User: A methionine sits in a loop at this site, flanked by a phenylalanine and a leucine. The target is a BamE (outer membrane protein assembly factor) domain-containing protein from Verrucomicrobiota, possibly just one domain of it.

Target sequence: MMKAGRLQCVWLALGALLFSCTGERLTPANVDQVTEGMSKKQVESILGPPTSVETKDFMLLKRTTYVYRQSNGTVTVLFKDDKVAAKSSTLPPK

Starting nanobody: EVQLAESGGGLVEPGGSLRLSCAASGRGAIIFEMGWGRQAPGKQRELVATILESGRAGYVDSVKGRFTISRDNAKNTVYLQMNSLKPEDTAVYYCNAKFFNPGAEVSESWGQGTQVTVSS

Co-folded model of the target and the binder:
Amino acid sequence: MMKAGRLQCVWLALGALLFSCTGERLTPANVDQVTEGMSKKQVESILGPPTSVETKDFMLLKRTTYVYRQSNGTVTVLFKDDKVAAKSSTLPPK
Amino acid sequence: EVQLAESGGGLVEPGGSLRLSCAASGRGAIIFEMGWGRQAPGKQRELVATILESGRAGYVDSVKGRFTISRDNAKNTVYLQMNSLKPEDTAVYYCNAKFFNPGAEVSESWGQGTQVTVSS
Repeated sequence: MMKAGRLQCVWLALGALLFSCTGERLTPANVDQVTEGMSKKQVESILGPPTSVETKDFMLLKRTTYVYRQSNGTVTVLFKDDKVAAKSSTLPPK
Repeated sequence: EVQLAESGGGLVEPGGSLRLSCAASGRGAIIFEMGWGRQAPGKQRELVATILESGRAGYVDSVKGRFTISRDNAKNTVYLQMNSLKPEDTAVYYCNAKFFNPGAEVSESWGQGTQVTVSS
């Protein structure tokens, strides 16, 4: 009995013909679209769900970090007060 | 790693002003936030002010209206203009930088500190 992560791509299109595969939206072009001031929902709309989320409170400021990890690189999007404040990527250019 | 060099501390009378400077350097680091913390004798270090690359700043309530943080992105330098100083502002002031390391991970550095003393 084989279970492959690729089968999830086929079954994620519930109720609409919108296919979303983890990792296909994490492209250098899409990372470039992420700009300061965007909401978490806007970022998830562009890049998909993050691999992990880290939240740290610093006195008066909340910091949230979305980390996207793939075999070809890592993308990190940092939020301050729920808005994109910075990003970094090791994805190869294309 | 980011290295930080603070300057501008000193002794000042209550109601006086000081301007702190902090220059950041480091290979392969992308600094997205800089700021200042302070530590009074026998107390824990507290964050005072922060500023993003965009210029968006945050302050703790005890310094709002008296302190102004600013940044020169070309020089990776942050400044803290401290006006209307009070004796309770006496502390060692530490520069802080938050950055992405070459692996796109968040890291943080603190400087060695500069003494600010507010006394008559």

How does the binder meet it?

Reply: All structures and outcomes here are model predictions, with no experiment behind them. Numbering runs sequentially along each chain, without an antibody scheme.

The binder's F32, F100 and A104 lie against the target's strands, while framework residues L47 and V60 meet target M59 and L60 in that loop. Binder E33 and E105 form salt bridges with target K80 and R69. Each trial is compared with the reference, the leading design at that point.

User: How would G103S, in CDR3, change predicted engagement with the target?

Reply: It leaves predicted engagement about the same. Glycine and serine both just graze target T74 and T90, so the added hydroxyl finds no evident partner. The starting design remains the reference.

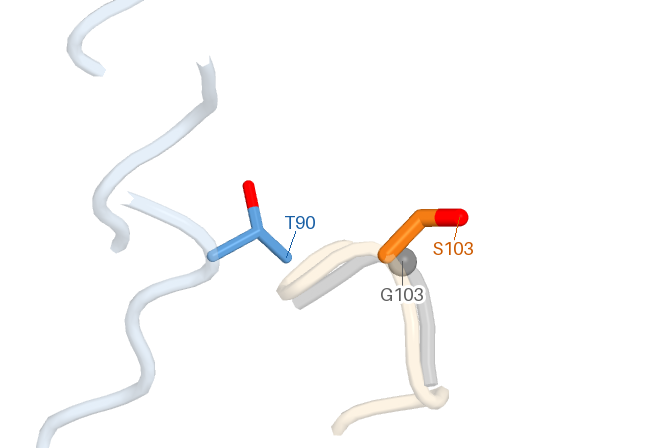
G103S beside target T90, with the old side chain gray, the new one orange and target residues blue. These views use one predicted model apiece and draw its polar contacts as dashes; a bond that most other predictions lack is treated as absent in the text.

User: Claim: with S54M, R56K and Y59S in CDR2 and E108R in CDR3, the variant and the reference are predicted to bind about equally. True or false?

Reply: False; predicted binding is far worse, and the variant cannot be placed reliably. Methionine cannot reproduce the hydrogen bond from binder S54 to target E36, while the other three positions had little or no contact. That suggests one cause without isolating it.

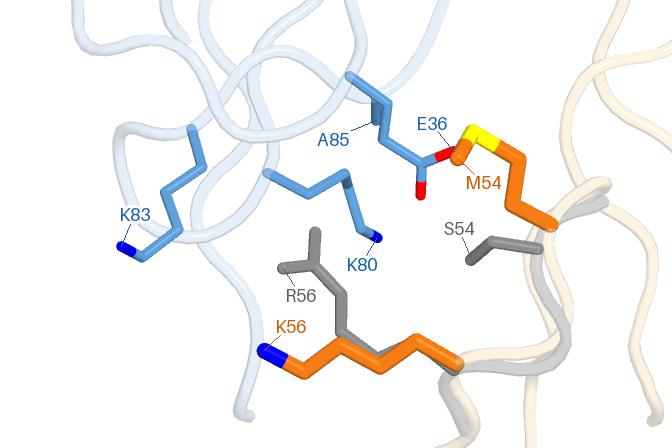
R56K and S54M laid onto the reference pose, near target E36, K80, K83 and A85.

User: Do R56S in CDR2 and F100Q in CDR3 improve predicted affinity?

Reply: No, predicted affinity drops steeply, with no dependable binding mode. Binder F100 lay across target T76, A86, K87 and S88, whereas R56 was peripheral. Trading a flat, nonpolar ring for a flexible amide is the likelier cause.

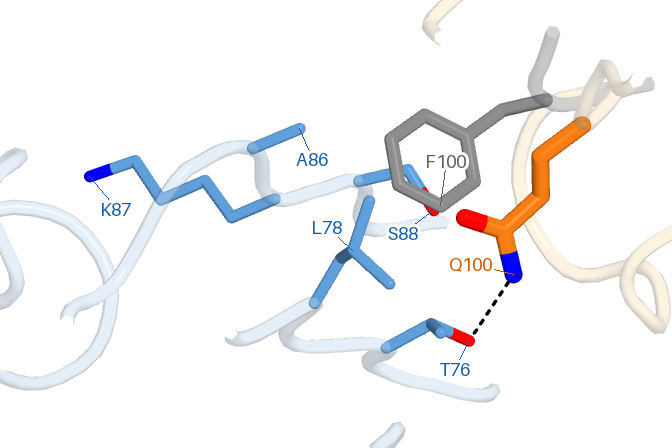
F100Q with target T76, L78, A86, K87 and S88.

User: Are S54F in CDR2 and F100Y in CDR3 bad news for predicted binding?

Reply: Yes, very bad news in the model, which leaves the placement uncertain. Tyrosine keeps the ring over the target's strands but adds a hydroxyl, and phenylalanine gives up the hydrogen bond to target E36. Either could be responsible.

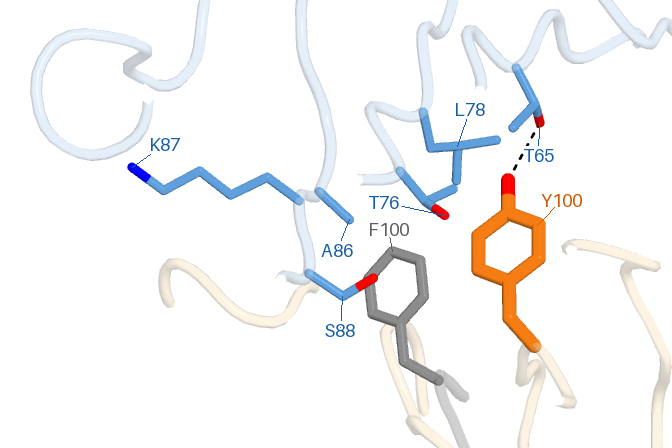
F100Y among target T65, T76, L78, A86, K87 and S88.

User: Would A104Y, in CDR3, be expected to mature affinity?

Reply: No, it severely erodes predicted affinity, and no convincing complex emerges. The alanine nestles against target T74 and S88 while its backbone hydrogen-bonds to target T76. So close an approach probably leaves no room for a ring.

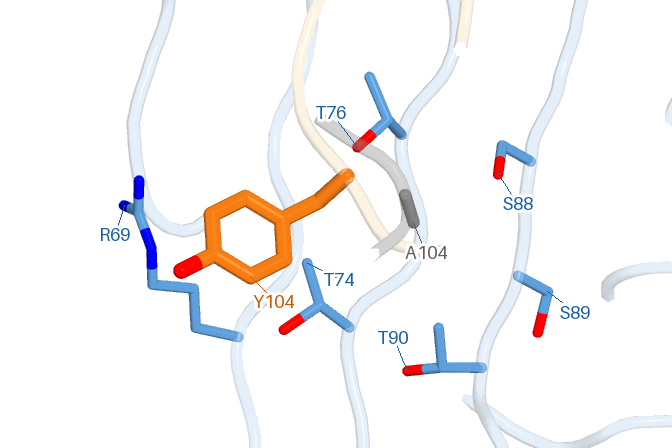
A104Y near target R69, T74, T76, S88 and T90.

User: Do R56W and Y59F, both in CDR2, reduce predicted affinity?

Reply: No, they leave it roughly as is. Binder R56 only brushed target K80, K83 and A85, whereas tryptophan rests against target L61 and K80. Binder position 59 still skims target L60. The extra contact brings no clear gain, so neither mutation is kept.

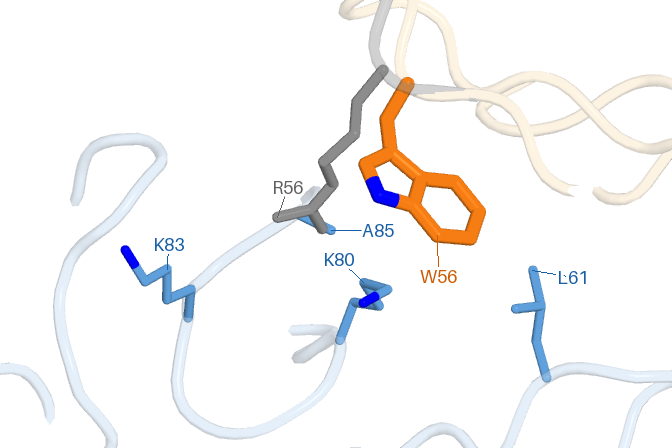
R56W with target L61, K80, K83 and A85.

User: How would F32D in CDR1, L52V and Y59E in CDR2, and F100I in CDR3 change modelled engagement?

Reply: They weaken modelled engagement, and the pose becomes uncertain. Binder F32 covered target L78 and A86, a nonpolar patch ill suited to aspartate. The set also shortens binder L52, which met target K80 and A85, and removes the ring at 100, so the blame cannot be assigned.

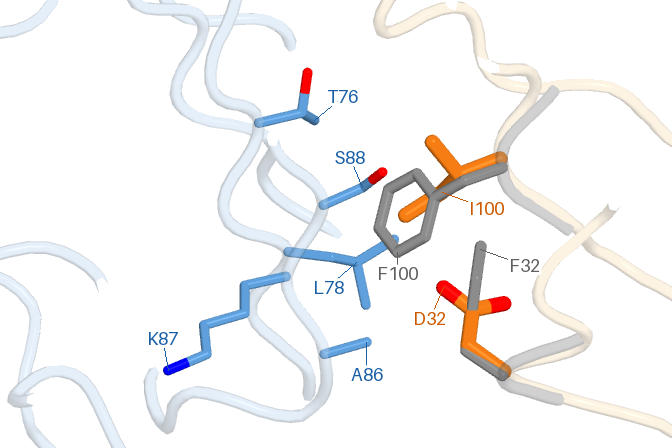
F100I and F32D laid onto the reference pose, near target T76, L78, A86, K87 and S88.

User: Claim: the CDR1 variant F32L and the reference are predicted to bind about equally. True or false?

Reply: False; the variant is predicted to bind far worse and has no trustworthy pose. Leucine is still hydrophobic, so covering target L78 and A86 seems to require the reach or flat shape of phenylalanine.

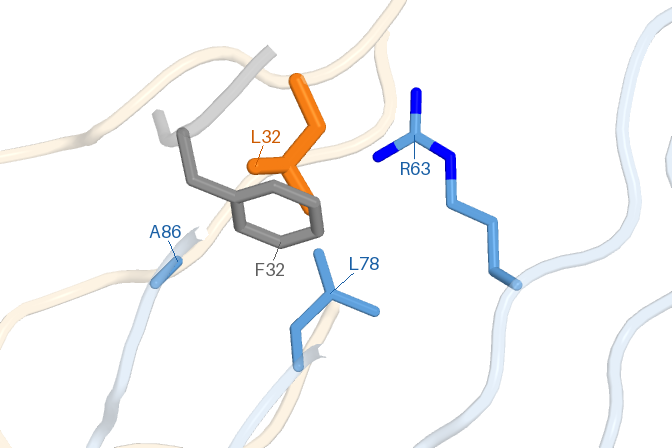
F32L beside target R63, L78 and A86.

User: Does predicted affinity improve with S54R and R56F in CDR2, plus F100L and E108H in CDR3?

Reply: No, it falls sharply, and the model cannot settle on a complex. Binder positions 56 and 108 had little or no contact. Replacing the serine bonded to target E36 and the ring over the target's strands may matter more, though their effects are entangled.

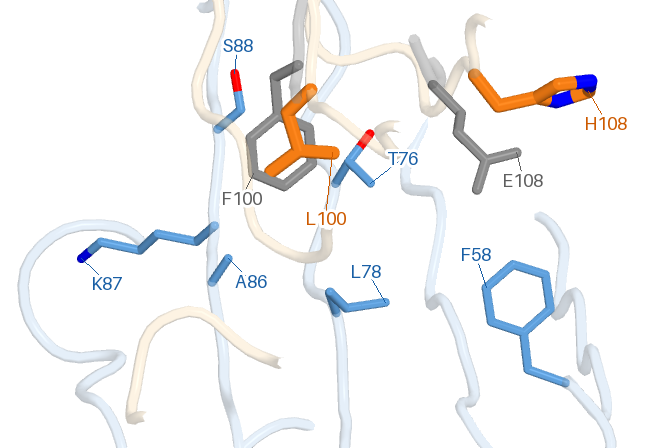
F100L and E108H with target F58, T76, L78, A86, K87 and S88.

User: Are R56K in CDR2 and A104S in CDR3 bad news for predicted binding?

Reply: Yes, the predicted loss is large, with no reliable pose. Both mutations look conservative, but binder A104 fits closely against target T74 and S88, where even a hydroxyl may be awkward. Since position 56 accepted tryptophan, I suspect the serine, although it is not tried alone.

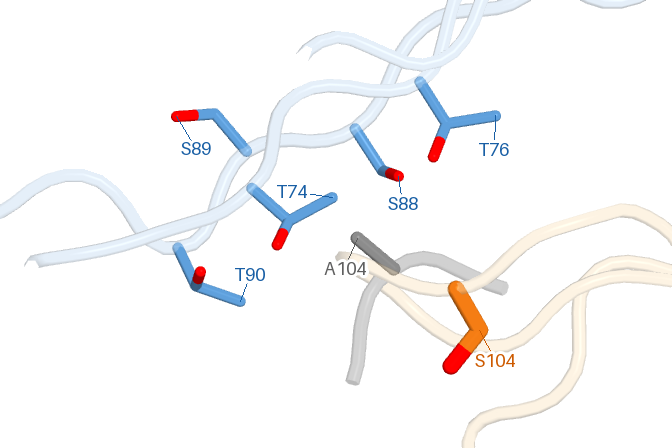
A104S beside target T74, T76, S88, S89 and T90.

User: Would K98L, in CDR3, count as affinity-maturing in the model?

Reply: Yes, predicted affinity rises greatly. The lysine pressed against target R63, putting two positive charges together. Leucine removes that repulsion and lies against target F58 and M59, which suit a nonpolar side chain.

The pose shifts too: binder E33, R45 and L47 gain contacts with target M59, L60 and L61, respectively. Charge relief and better coverage of the hydrophobic loop probably both contribute. This variant becomes the reference.

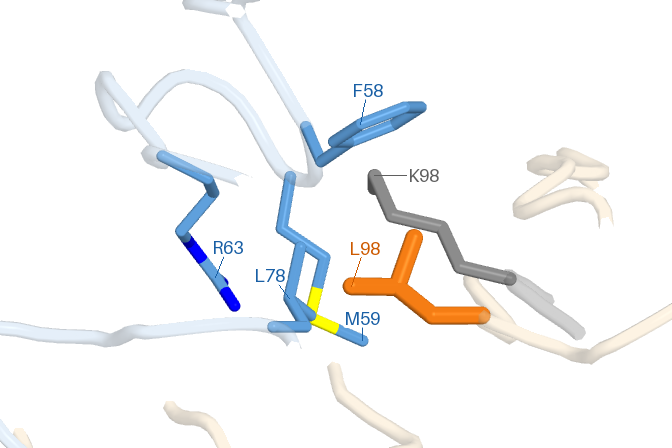
K98L with target F58, M59, R63 and L78.

User: Do L52G and R56N in CDR2, with F100Y and G103L in CDR3, reduce predicted affinity?

Reply: Yes, they reduce it greatly. In the current reference, binder L52 touches target E36 and A85, and binder R56 forms a salt bridge with E36. Glycine and asparagine give up those interactions. The tyrosine gains a hydrogen bond to the backbone of target K87 but leaves target T76, while the new leucine only grazes target T90. Several losses could be adding up.

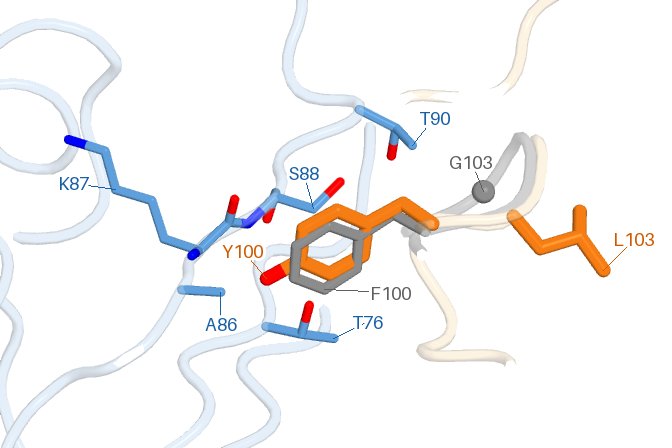
F100Y and G103L near target T76, A86, K87, S88 and T90.

User: How would V106P, in CDR3, change predicted engagement?

Reply: It weakens predicted engagement drastically, leaving the binding mode unresolved. The valine rested against target F58. Proline restricts the backbone and removes its amide hydrogen, which this version of CDR3 may not accommodate.

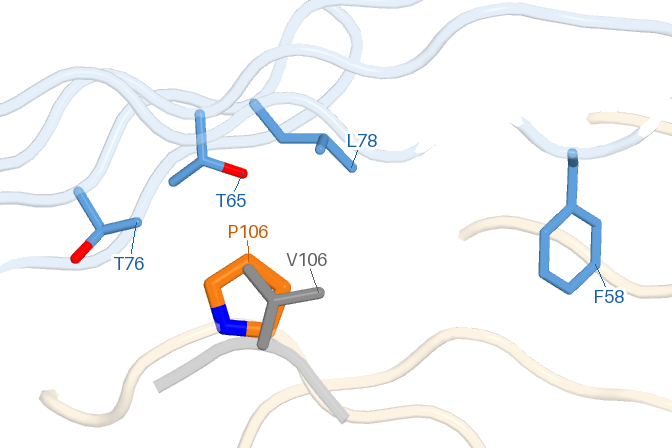
V106P with target F58, T65, T76 and L78.

User: Claim: with G103R and S107G, both in CDR3, predicted binding about equals the reference's. True or false?

Reply: False; the variant is predicted to bind better, and both mutations join the reference. The arginine only skims target T74 and T90, and position 107 makes no lasting contact before or after. Binder L47 gains contact with target M59, but the local contacts do not explain the improvement.

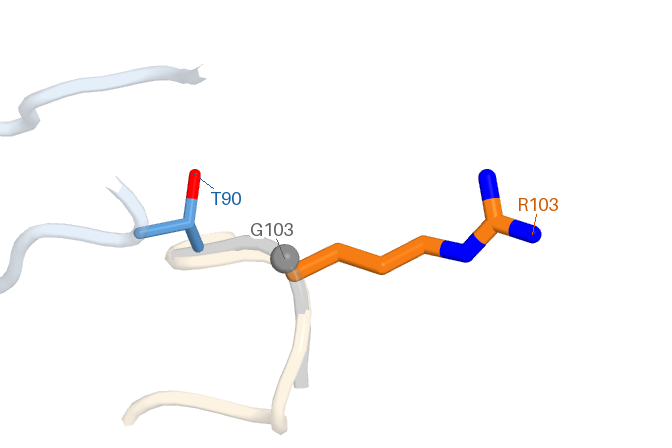
G103R beside target T90.

User: Does V106F, in CDR3, improve predicted affinity?

Reply: No, predicted affinity drops a long way. Binder V106 now touches target F58 and L78. The ring keeps L78 but trades F58 for target K56 and T65. Elsewhere, binder A104 gains target S89 and binder S54 loses its hydrogen bond to target E36, suggesting that the bulk disturbs the wider fit.

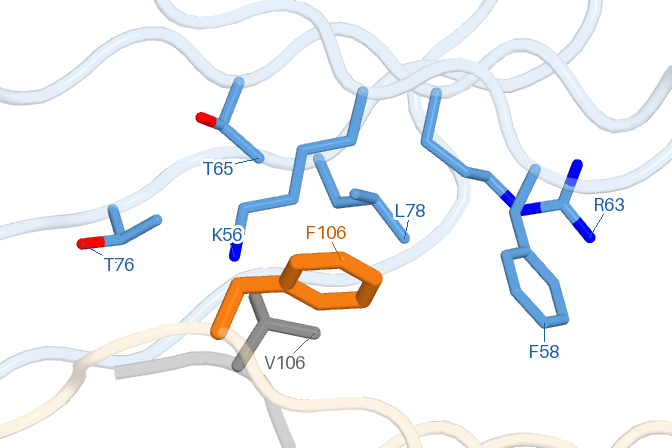
V106F among target K56, F58, R63, T65, T76 and L78.

User: Are R56H in CDR2 and N96L, F100Y and E108G in CDR3 bad news for predicted binding?

Reply: Yes, the model shows a heavy loss. Histidine forfeits the salt bridge to target E36, leucine swaps target M59 for L61, and glycine loses the glutamate's hydrogen bond to the M59 backbone. Binder E33, L47 and T50 also leave M59. The tyrosine's new hydrogen bond to the target T76 backbone and new loop contacts from binder L98 and W110 do not compensate.

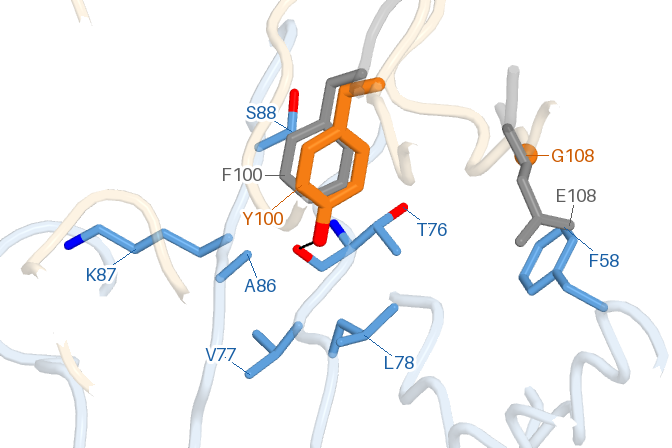
F100Y and E108G with target F58, T76, L78, A86, K87 and S88.

User: Would E108G alone be expected to mature affinity?

Reply: No, it erodes predicted affinity, though less than the previous set does. This CDR3 glutamate lies against target F58 and hydrogen-bonds to the backbone of target M59, whereas glycine hardly reaches F58. Binder W110 picks up M59, but binder E33, L47 and T50 again lose it. The glutamate appears to hold the target's loop in place for them.

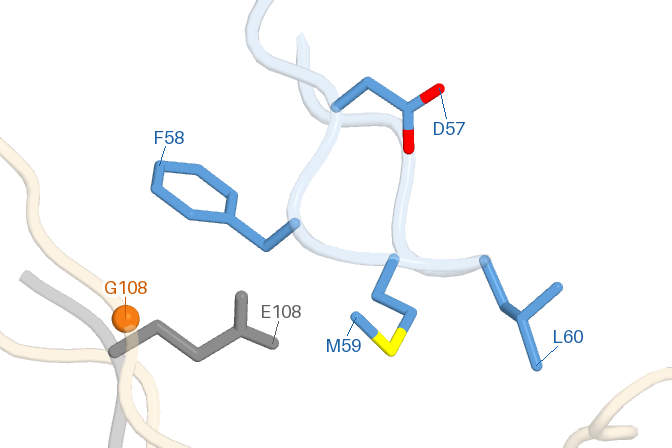
E108G beside target D57, F58, M59 and L60.

User: Do A29V in CDR1, L52S and G58A in CDR2, and P102E in CDR3 reduce predicted affinity?

Reply: No, it stays about level, and none is kept. Binder positions 29 and 58 stay clear of the target, and 102 just brushes target T90. Serine gives up most of the leucine's contact with target E36 and A85, and binder V106 loses target L78, so those contacts seem dispensable in this combination.

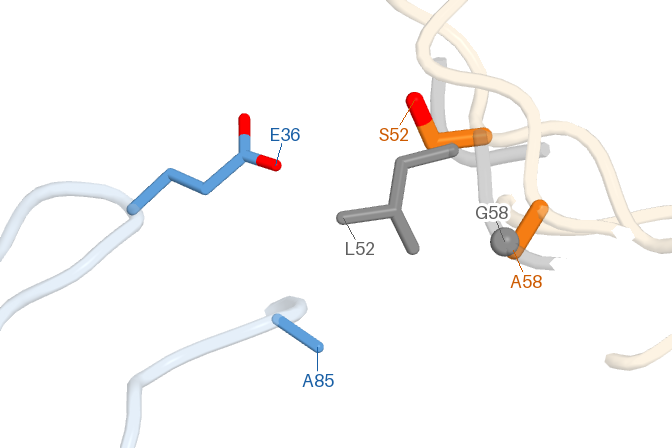
L52S and G58A near target E36 and A85.

User: How would A29V and I30Y in CDR1, with P102E and V106P in CDR3, change predicted engagement?

Reply: They strengthen predicted engagement, and all four enter the reference. The new valine makes no steady contact, while the tyrosine and glutamate lightly touch target K87 and T90, respectively. Proline keeps target F58 but loses L78. These contacts do not explain the gain.

V106P alone was strongly unfavorable earlier. Its neighbors have since changed, including glycine at 107 and now glutamate at 102, which may let CDR3 accommodate it.

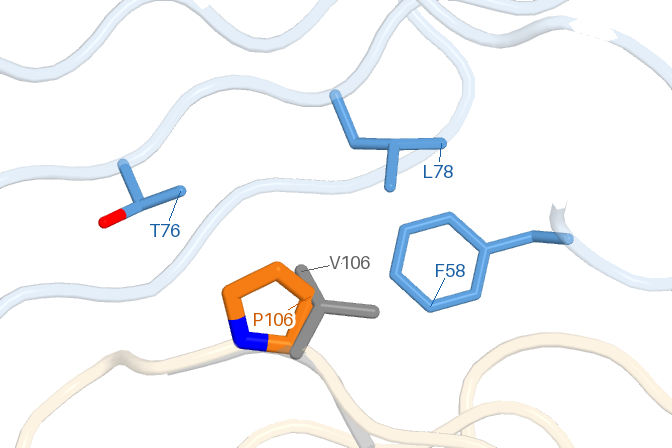
V106P with target F58, T76 and L78.

User: Which design is best overall?

Reply: This latest reference, carrying A29V, I30Y, K98L, P102E, G103R, V106P and S107G. It is predicted to bind far better than the start, with a confidently modelled interface.

Final sequence: EVQLAESGGGLVEPGGSLRLSCAASGRGVYIFEMGWGRQAPGKQRELVATILESGRAGYVDSVKGRFTISRDNAKNTVYLQMNSLKPEDTAVYYCNALFFNERAEPGESWGQGTQVTVSS

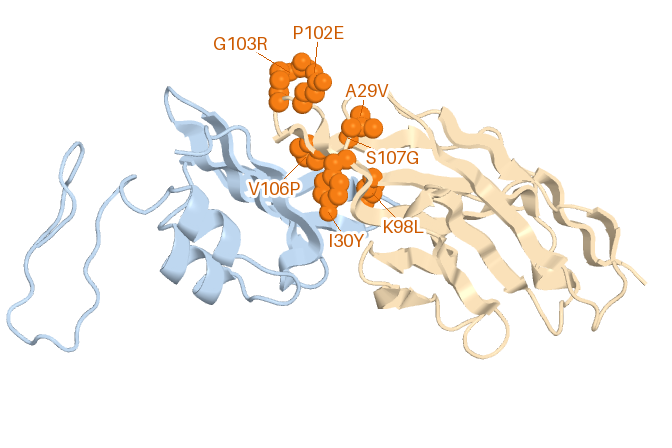
The final complex, with the target pale blue, the binder pale orange and side chains that differ from the start as orange spheres.

User: What does this target want from a binder?

Reply: The predictions favor nonpolar coverage of the target's F58 to L61 stretch. Leucine at binder 98 gives the clearest single gain, alongside contacts from binder L47 and W110, while binder E108 secures the target M59 backbone.

Over the target's strands, they favor phenylalanine at binder 32 and 100, and alanine at 104. Every variant replacing F100 fares worse, though always with other mutations present. Binder 106 suits a compact side chain against target F58, with proline depending on its surroundings.

The favored design also matches the target's charges: binder E33 pairs with target R63 and K80, and binder S54 and R56 engage target E36. The predictions argue against a positive charge facing target R63, bulky rings at binder 104 or 106, and trimming binder F32 or E108.